The binder covers a mostly helical surface of NrdR, a transcriptional repressor from Xylella fastidiosa, where a nonpolar patch lies among acidic and basic side chains. The binder is a nanobody, and each chain is numbered sequentially, without an antibody numbering scheme. Nothing here is measured: every structure and outcome is computed.

Target sequence: MYCLFCQHTDTRVIDSRVSEDGATIRRRRECEACGERFSTLETIELKLPVIIKKDGGREAFDGRKLRTSFDRALQKRPVAEERIEMAMRAVIHRLRMAGEREVPSIVVGECVMAELRKLDHVGYVRFASVYRSFQDVADFREEIEKLESELLVSREQLPLLEAAMESMGHPSIDQGGKHGA

Starting nanobody: DVQLVESGGGLVQPGGSLRLSCAASGFTFRYYAMGWFRQAPGKEREFIGAILGIVNITYYADSEQGRFTISRDNSKNTLYLQMNSLRPEDTAVYYCAKLQYPYSFSRSRWDYNYWGQGTLVTVSS

A model of the two together, with the target as the first chain:
Amino acid sequence: MYCLFCQHTDTRVIDSRVSEDGATIRRRRECEACGERFSTLETIELKLPVIIKKDGGREAFDGRKLRTSFDRALQKRPVAEERIEMAMRAVIHRLRMAGEREVPSIVVGECVMAELRKLDHVGYVRFASVYRSFQDVADFREEIEKLESELLVSREQLPLLEAAMESMGHPSIDQGGKHGA
Amino acid sequence: DVQLVESGGGLVQPGGSLRLSCAASGFTFRYYAMGWFRQAPGKEREFIGAILGIVNITYYADSEQGRFTISRDNSKNTLYLQMNSLRPEDTAVYYCAKLQYPYSFSRSRWDYNYWGQGTLVTVSS
């Protein structure tokens, strides 16, 4: 670390203290040339990946877009604000821990779906109808049947789920009839 | 030349535990979901669960009741299945499989394009 005062290349650490949360190290340094003292802050650097959209375009991770995804999926659902905030932090944590420079948007979608399944099963199905690559309506019906067997879908929400199923396009059976892609 | 090699199968008493491993090579392991399947004699190959490559999200079959845990170590290109509270009906050949698409998952065996040779697990007193 260069000295900020005389630009000498060598400074030595004379004290180090870890913050109360353990995430930051404050170091006191002394210049070996001029004797000036200063502090540095060392933190963990975990970067969020760049998001590769379906069209191939790249954009920086945007926490506001992430929040919008939860809000749309959980519209009119009885989910406390604190739980939504915890879920968003969990998504961000997973993406930071992945250690990738770039990820496809479908990876972010999988993180959101995993958290929505914990928060509210109706919100999960709403989100999954847009982001999961269902090639067959039967696969989507299977997800709905799981939610119905768990008794988490109200009468008011069932028409919305059915409408989402009808709005889902999938390739014609005449195009090979295969799962995936 | 994708290769998947399962290990860790064997004979175990009811109520016992066993950990299976799957060594993977020939592809960028961290990009692909990996699945565990099993096949009892005379039955269809059954989905147990899958784990995504980049994020540590696991999916289990609806019939799974928390006895099995899937994990992976991307630094070792290895997939794991921890099986606890084993029962005689868990007797089967266990397979690891690689999903053909990166960054996603599937419960359908038809979306897995490479399979290991299988490892036999026998649960018997």

In the starting model, binder L52, V55 and I57 of the CDR2 loop cover target R94, V107, E110, C111 and A114. Binder Y103 in CDR3 rests on target P104, I106 and V107, while binder R30 in CDR1 forms a salt bridge with target E100.

## Mutant 1

Problem: Is a mutant with Y to H at position 31, I to Y at 57, R to E at 107 and D to K at 111 predicted to bind better?

Solution: No, it is predicted worse, and no reliable binding pose emerges. Binder I57 has the broadest contacts of the residues replaced, but the blame cannot be assigned.

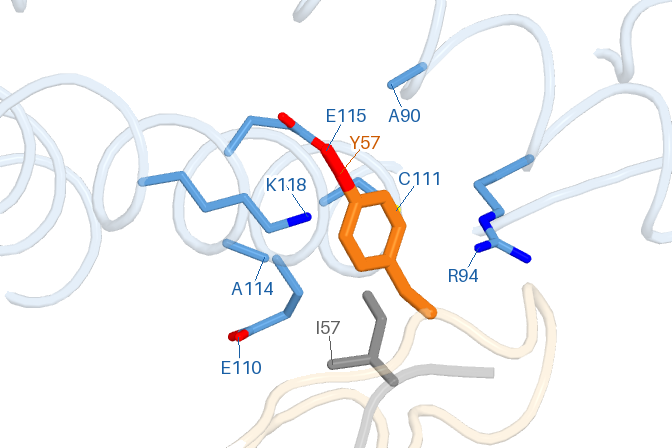
I to Y at position 57 near target R94, E110, C111 and A114, with the old side chain gray, the new orange and the target blue. In every panel, a dashed line is a polar contact in that particular model; the text goes by what most predictions agree on, which may be fewer bonds.

## Mutant 2

Problem: How does R to D at position 107 alter the interaction?

Solution: The predicted interaction is diminished. Binder R107 in CDR3 sits near the like-charged target K146, so an acid looks attractive, yet the mutant cannot be placed with confidence. The contacts do not explain why.

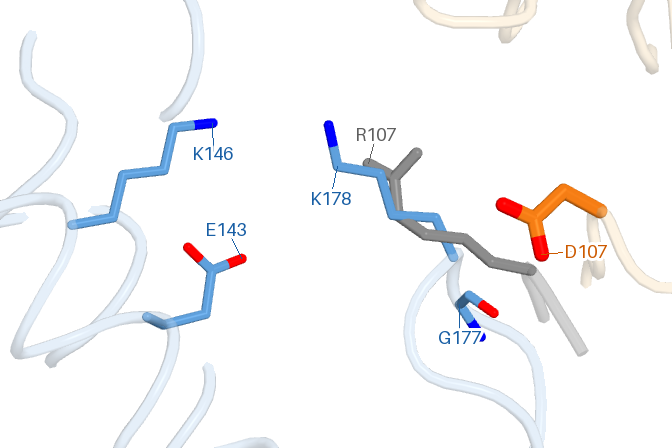
R to D at position 107, with target E143 and K146.

## Mutant 3

Problem: Does S to T at position 104 make the binder stick better?

Solution: Yes, predicted binding improves, and the substitution is kept. This CDR3 serine only grazes target I106, whereas threonine hydrogen-bonds to target E110 and R132. Its extra methyl group may help orient the hydroxyl. The binder shifts, and its Y59 gives up a hydrogen bond to target E110.

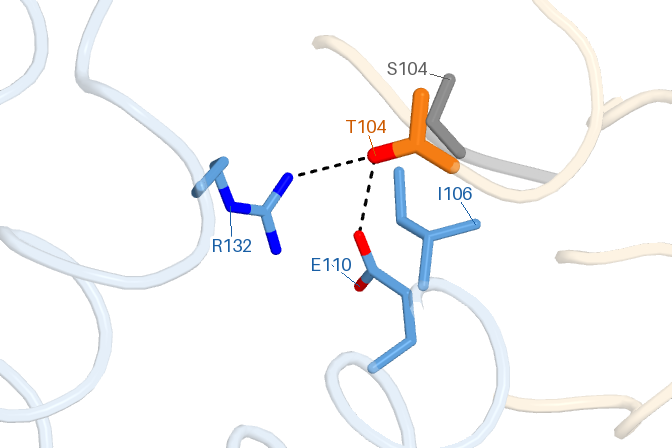
S to T at position 104, with target I106, E110 and R132.

## Mutant 4

Problem: Do Y to R at position 101, F to Y at 105 and R to V at 107 give a better binder?

Solution: Yes, it is predicted better, and all three carry forward. In a shifted pose, binder residue 105 moves from target R132 to K146. Binder V107 lies against target E145, K146 and S149, where the arginine had faced target R117. Binder R101 makes no lasting contact. Relief of repulsion plausibly helps, though no substitution is isolated.

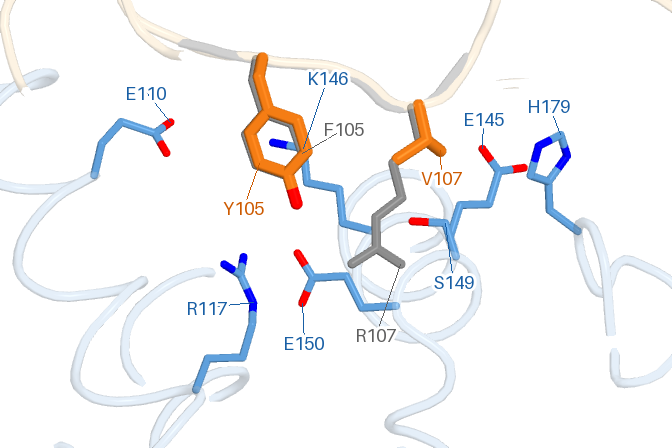
R to V at position 107 and F to Y at 105, old binder overlaid on the new pose, with target R117, E145, K146 and S149.

## Mutant 5

Problem: What does L to T at position 52 do to the interaction?

Solution: It weakens the modelled interaction. Leucine presses against target E110, which the shorter threonine scarcely reaches, and binder I57 loses target C111. Lost CDR2 packing probably outweighs new contacts between binder R101 and the target's tail.

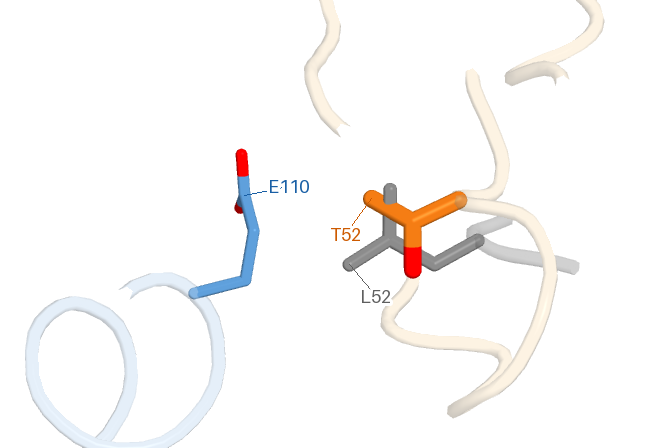
L to T at position 52, with target E110.

## Mutant 6

Problem: Do R to K at position 30, Y to Q at 59 and Y to F at 103 tighten binding?

Solution: No, binding is expected to worsen. Binder K30 keeps the salt bridge and F103 the nonpolar contacts. Binder Q59, however, loses tyrosine's hydrogen bond to target R117 and its packing against R117 and E150. That makes it a suspect, although the pose also moves.

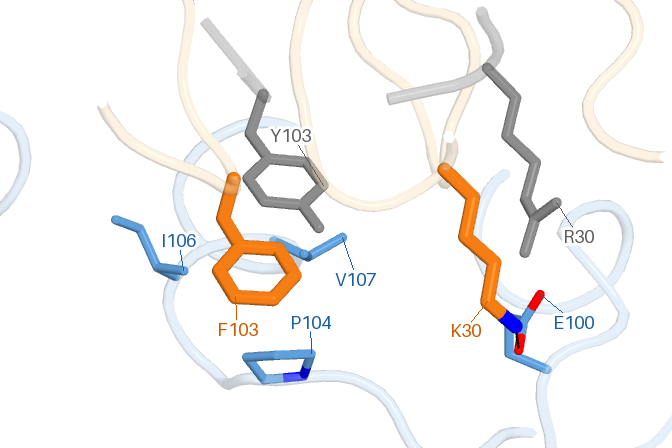
Y to F at position 103 and R to K at 30, with target E100, P104, I106 and V107.

## Mutant 7

Problem: Is the binder better with N to D at position 56, Y to G at 103 and T to S at 104?

Solution: No, it is predicted far worse, with no dependable pose. Glycine removes the ring covering target P104, I106 and V107, and serine reverses an earlier gain. Both may contribute.

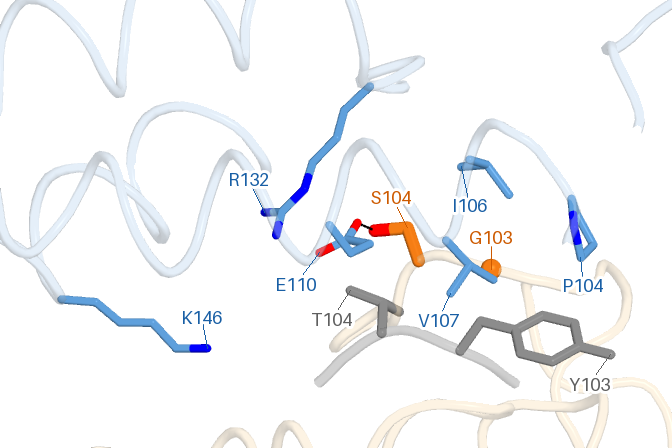
T to S at position 104 and Y to G at 103, with target P104, I106, V107, E110 and R132.

## Mutant 8

Problem: How do I to L at position 54, P to K at 102, Y to A at 105 and W to E at 110 alter the interaction?

Solution: The predicted interaction is about unchanged, so none is kept. Binder residue 54 trades target V107 for E100, and residue 105 lets go of target K146. Binder positions 102 and 110 have no steady contact before or after.

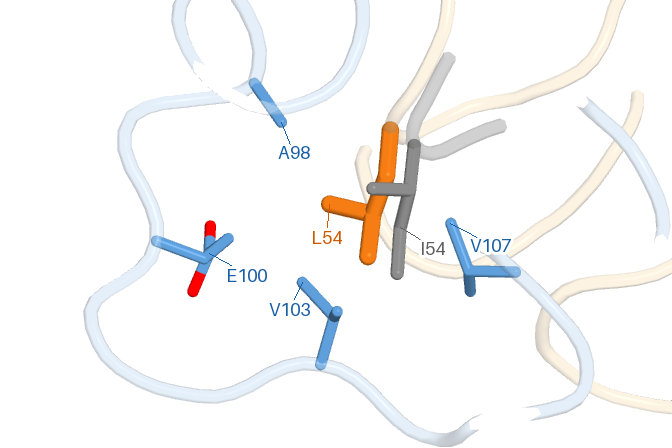
I to L at position 54, with target E100 and V107.

## Mutant 9

Problem: Does the binder stick better with L to K at position 52, I to E at 57, Y to D at 105 and S to N at 106?

Solution: No, computed binding is much worse, and the placement is uncertain. Charges replace the nonpolar CDR2 side chains covering target E110, C111 and A114, and burying them may be costly.

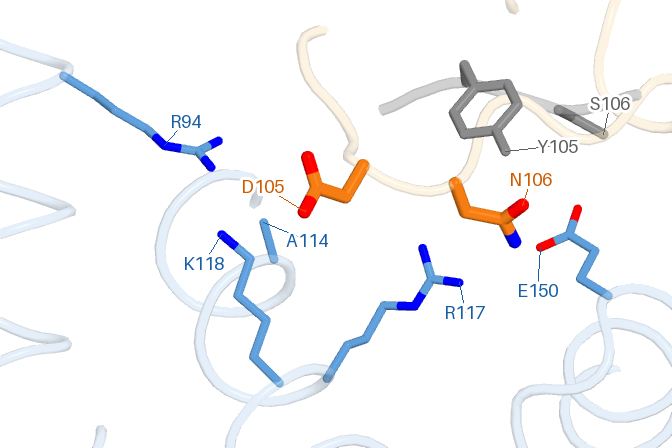
Y to D at position 105 and S to N at 106, poses overlaid, with target R94, A114, R117, K118 and E150.

## Mutant 10

Problem: Do L to Y at position 52, N to S at 56, I to Y at 57 and Y to W at 105 make a better binder?

Solution: No, it is predicted worse. The larger rings keep the old contacts, binder Y57 adds hydrogen bonds to target R94 and E115, and binder S56 gains a backbone hydrogen bond with R94. These contacts leave the decline unexplained.

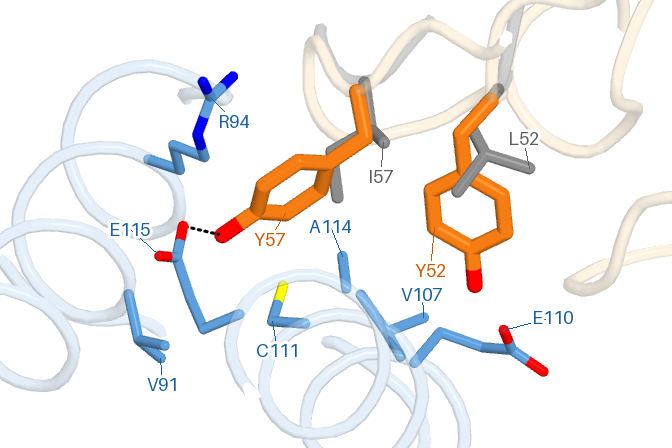
I to Y at position 57 and L to Y at 52, with target R94, E110, C111, A114 and E115.

## Mutant 11

Problem: What is the effect of I to L at position 54, N to D at 56, Y to F at 105 and V to S at 107?

Solution: The modelled interaction is comparable, and the best design so far stands. Binder residues 105 and 107 leave the helix around target K146 for target M168, perhaps an even exchange.

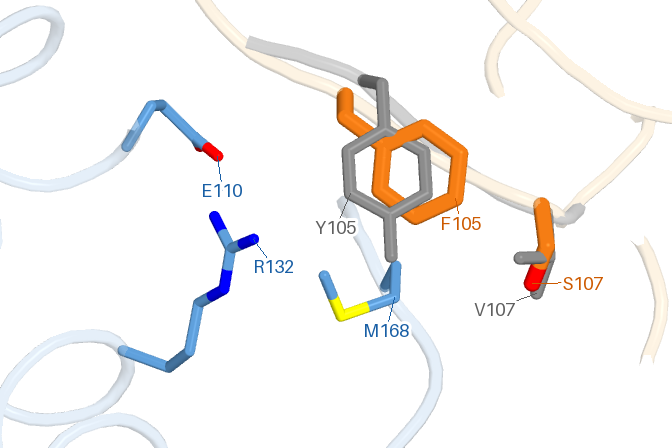
Y to F at position 105 and V to S at 107, poses overlaid, with target E110, R132 and M168.

## Mutant 12

Problem: Does V to W at position 55 improve the binder's hold?

Solution: No, predicted binding falls sharply, and no convincing pose remains. The CDR2 valine sits against target C111, where there is probably too little room for tryptophan.

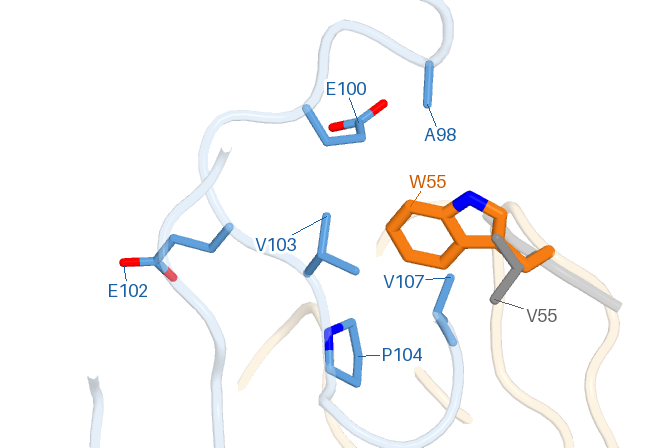
V to W at position 55, poses overlaid, with target A98, E100, P104 and V107.

## Mutant 13

Problem: Is a mutant with L to T at position 52, N to D at 56 and Y to G at 105 the better binder?

Solution: No, it is predicted worse. Threonine again only brushes target E110, and glycine loses target K146 as the pose changes. Since this threonine is unfavorable alone, the other substitutions need not be at fault.

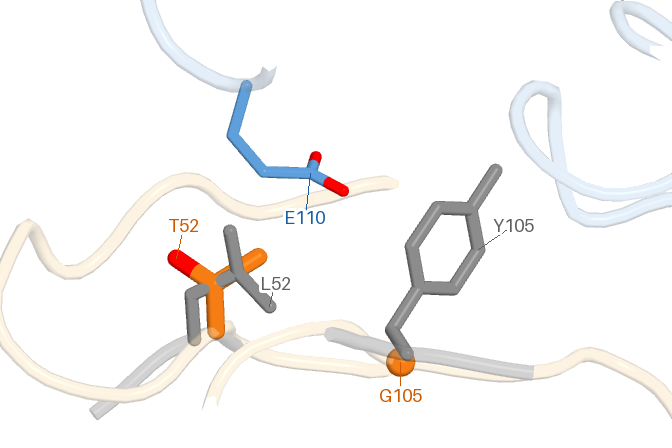
Y to G at position 105 and L to T at 52, poses overlaid, with target E110.

## Mutant 14

Problem: How do I to W at position 54, N to E at 56 and V to H at 107 change the interaction?

Solution: The predicted interaction is greatly diminished, with no trustworthy pose. Rings replace aliphatic side chains lying against target V107 and the helix around target K146, so crowding is one possible cause.

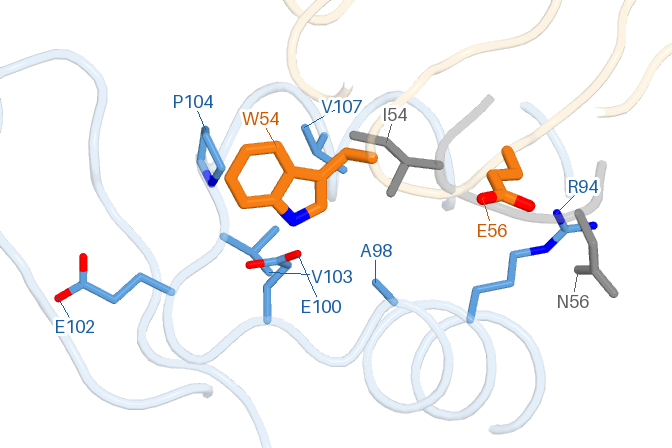
I to W at position 54 and N to E at 56, with target R94, E100 and V107.

## Mutant 15

Problem: Does D to N at position 111 strengthen binding?

Solution: No, predicted binding stays roughly where it was, and aspartate remains. This CDR3 substitution removes a like charge near target E142 and adds a hydrogen bond to the backbone of target Q135. Binder I54 and Y105 lose contacts as the pose moves, which may cancel the benefit.

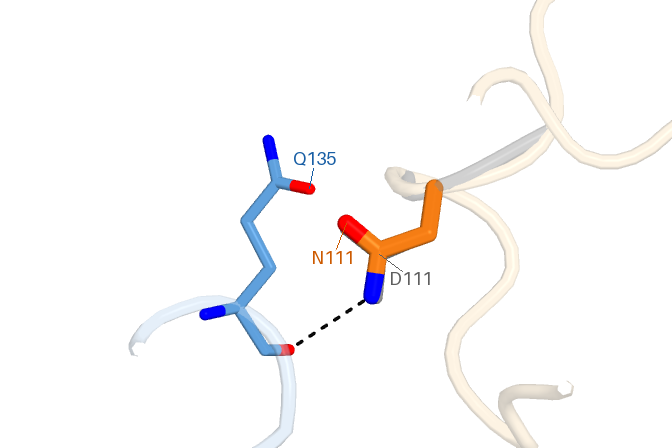
D to N at position 111, poses overlaid, with target Q135.

## Mutant 16

Problem: Is the binder better with I to L at position 54, L to D at 99, Y to A at 105 and S to R at 108?

Solution: Yes, it is predicted better, and all four are kept. Binder R108 forms a salt bridge with target E142, where serine had no stable contact. Binder A105 retains the backbone hydrogen bond to target K146, binder L54 meets target E100, and binder D99 has no steady partner. The leucine and alanine brought no net gain in mutant 8, which points to the arginine without proving it.

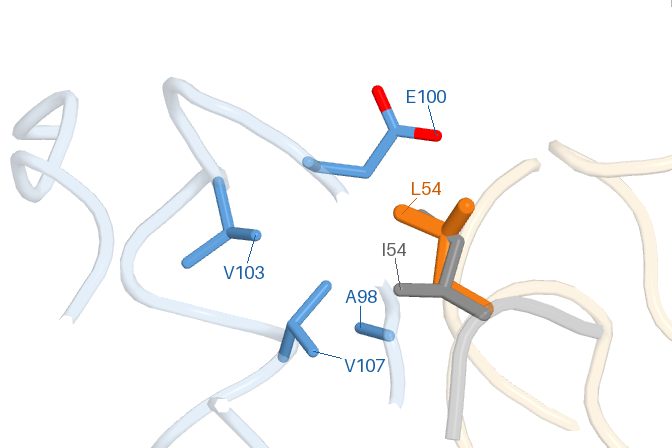
I to L at position 54, with target A98, E100, V103 and V107.

## Mutant 17

Problem: What do T to P at position 104, A to Y at 105 and V to I at 107 do to the interaction?

Solution: The computed interaction is far weaker, and the pose is unresolved. Proline cannot supply threonine's hydrogen bonds to target E110 and R132 and may distort CDR3, though it is not tested alone.

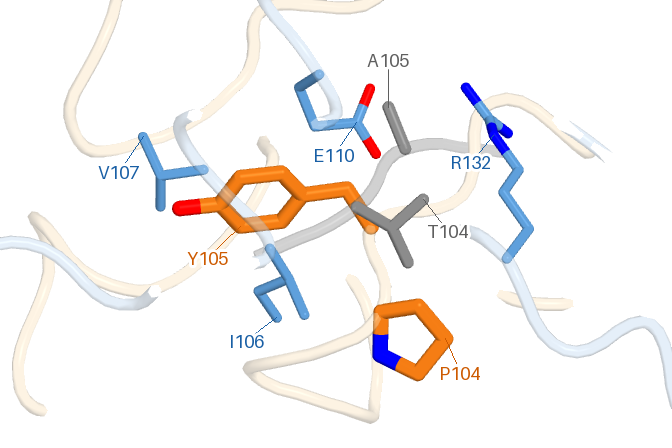
T to P at position 104 and A to Y at 105, poses overlaid, with target I106, E110 and R132.

## Mutant 18

Problem: Do V to E at position 55, R to Y at 101 and V to N at 107 make the binder stick better?

Solution: No, binding is expected to be much worse, with no secure placement. Binder V55 nestles against target R94, V107 and C111, and binder V107 against target E145 and K146. A charge in the first, largely nonpolar site is a plausible cause.

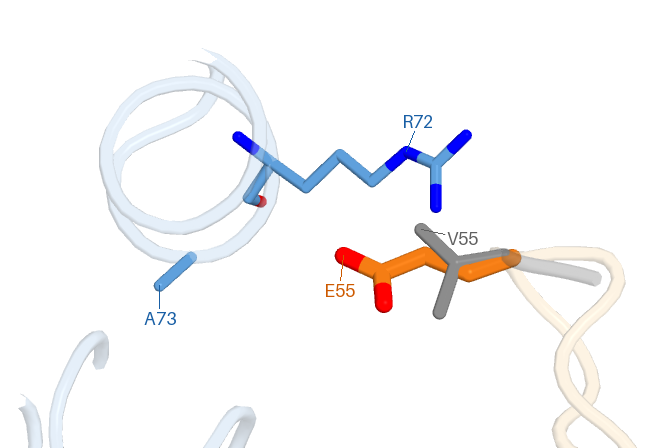
V to E at position 55, poses overlaid, with target R72 and A73.

## What the target wants

Mutant 16 is the best overall, predicted to bind far better than the start, with moderate confidence in its modelled interface.

Final sequence: DVQLVESGGGLVQPGGSLRLSCAASGFTFRYYAMGWFRQAPGKEREFIGAILGLVNITYYADSEQGRFTISRDNSKNTLYLQMNSLRPEDTAVYYCAKDQRPYTASVRRWDYNYWGQGTLVTVSS

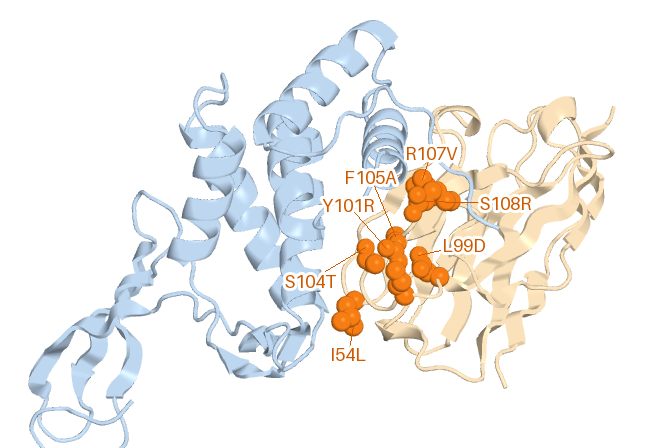
The final complex, target pale blue and binder pale orange, with side chains that differ from the start as orange spheres.

The predictions favor aliphatic side chains at binder positions 52, 55 and 57, over the helix bearing target E110 and C111. They favor keeping a ring at binder position 103 on the nonpolar patch, tyrosine at 59 beside target R117, and a positive charge at 30 near target E100.

In CDR3, threonine at binder position 104, bonded to target E110 and R132, is the only predicted gain shown in isolation. Valine at 107 and arginine at 108, along the helix bearing target E142 and K146, are favored within groups of substitutions, while position 105 can do without a ring.

The predictions argue against shortening binder residue 52 to threonine, adding bulk at 55 or placing an acid at 107. Less directly, they disfavor charges at 52, 55 and 57, glycine at 103 and proline at 104.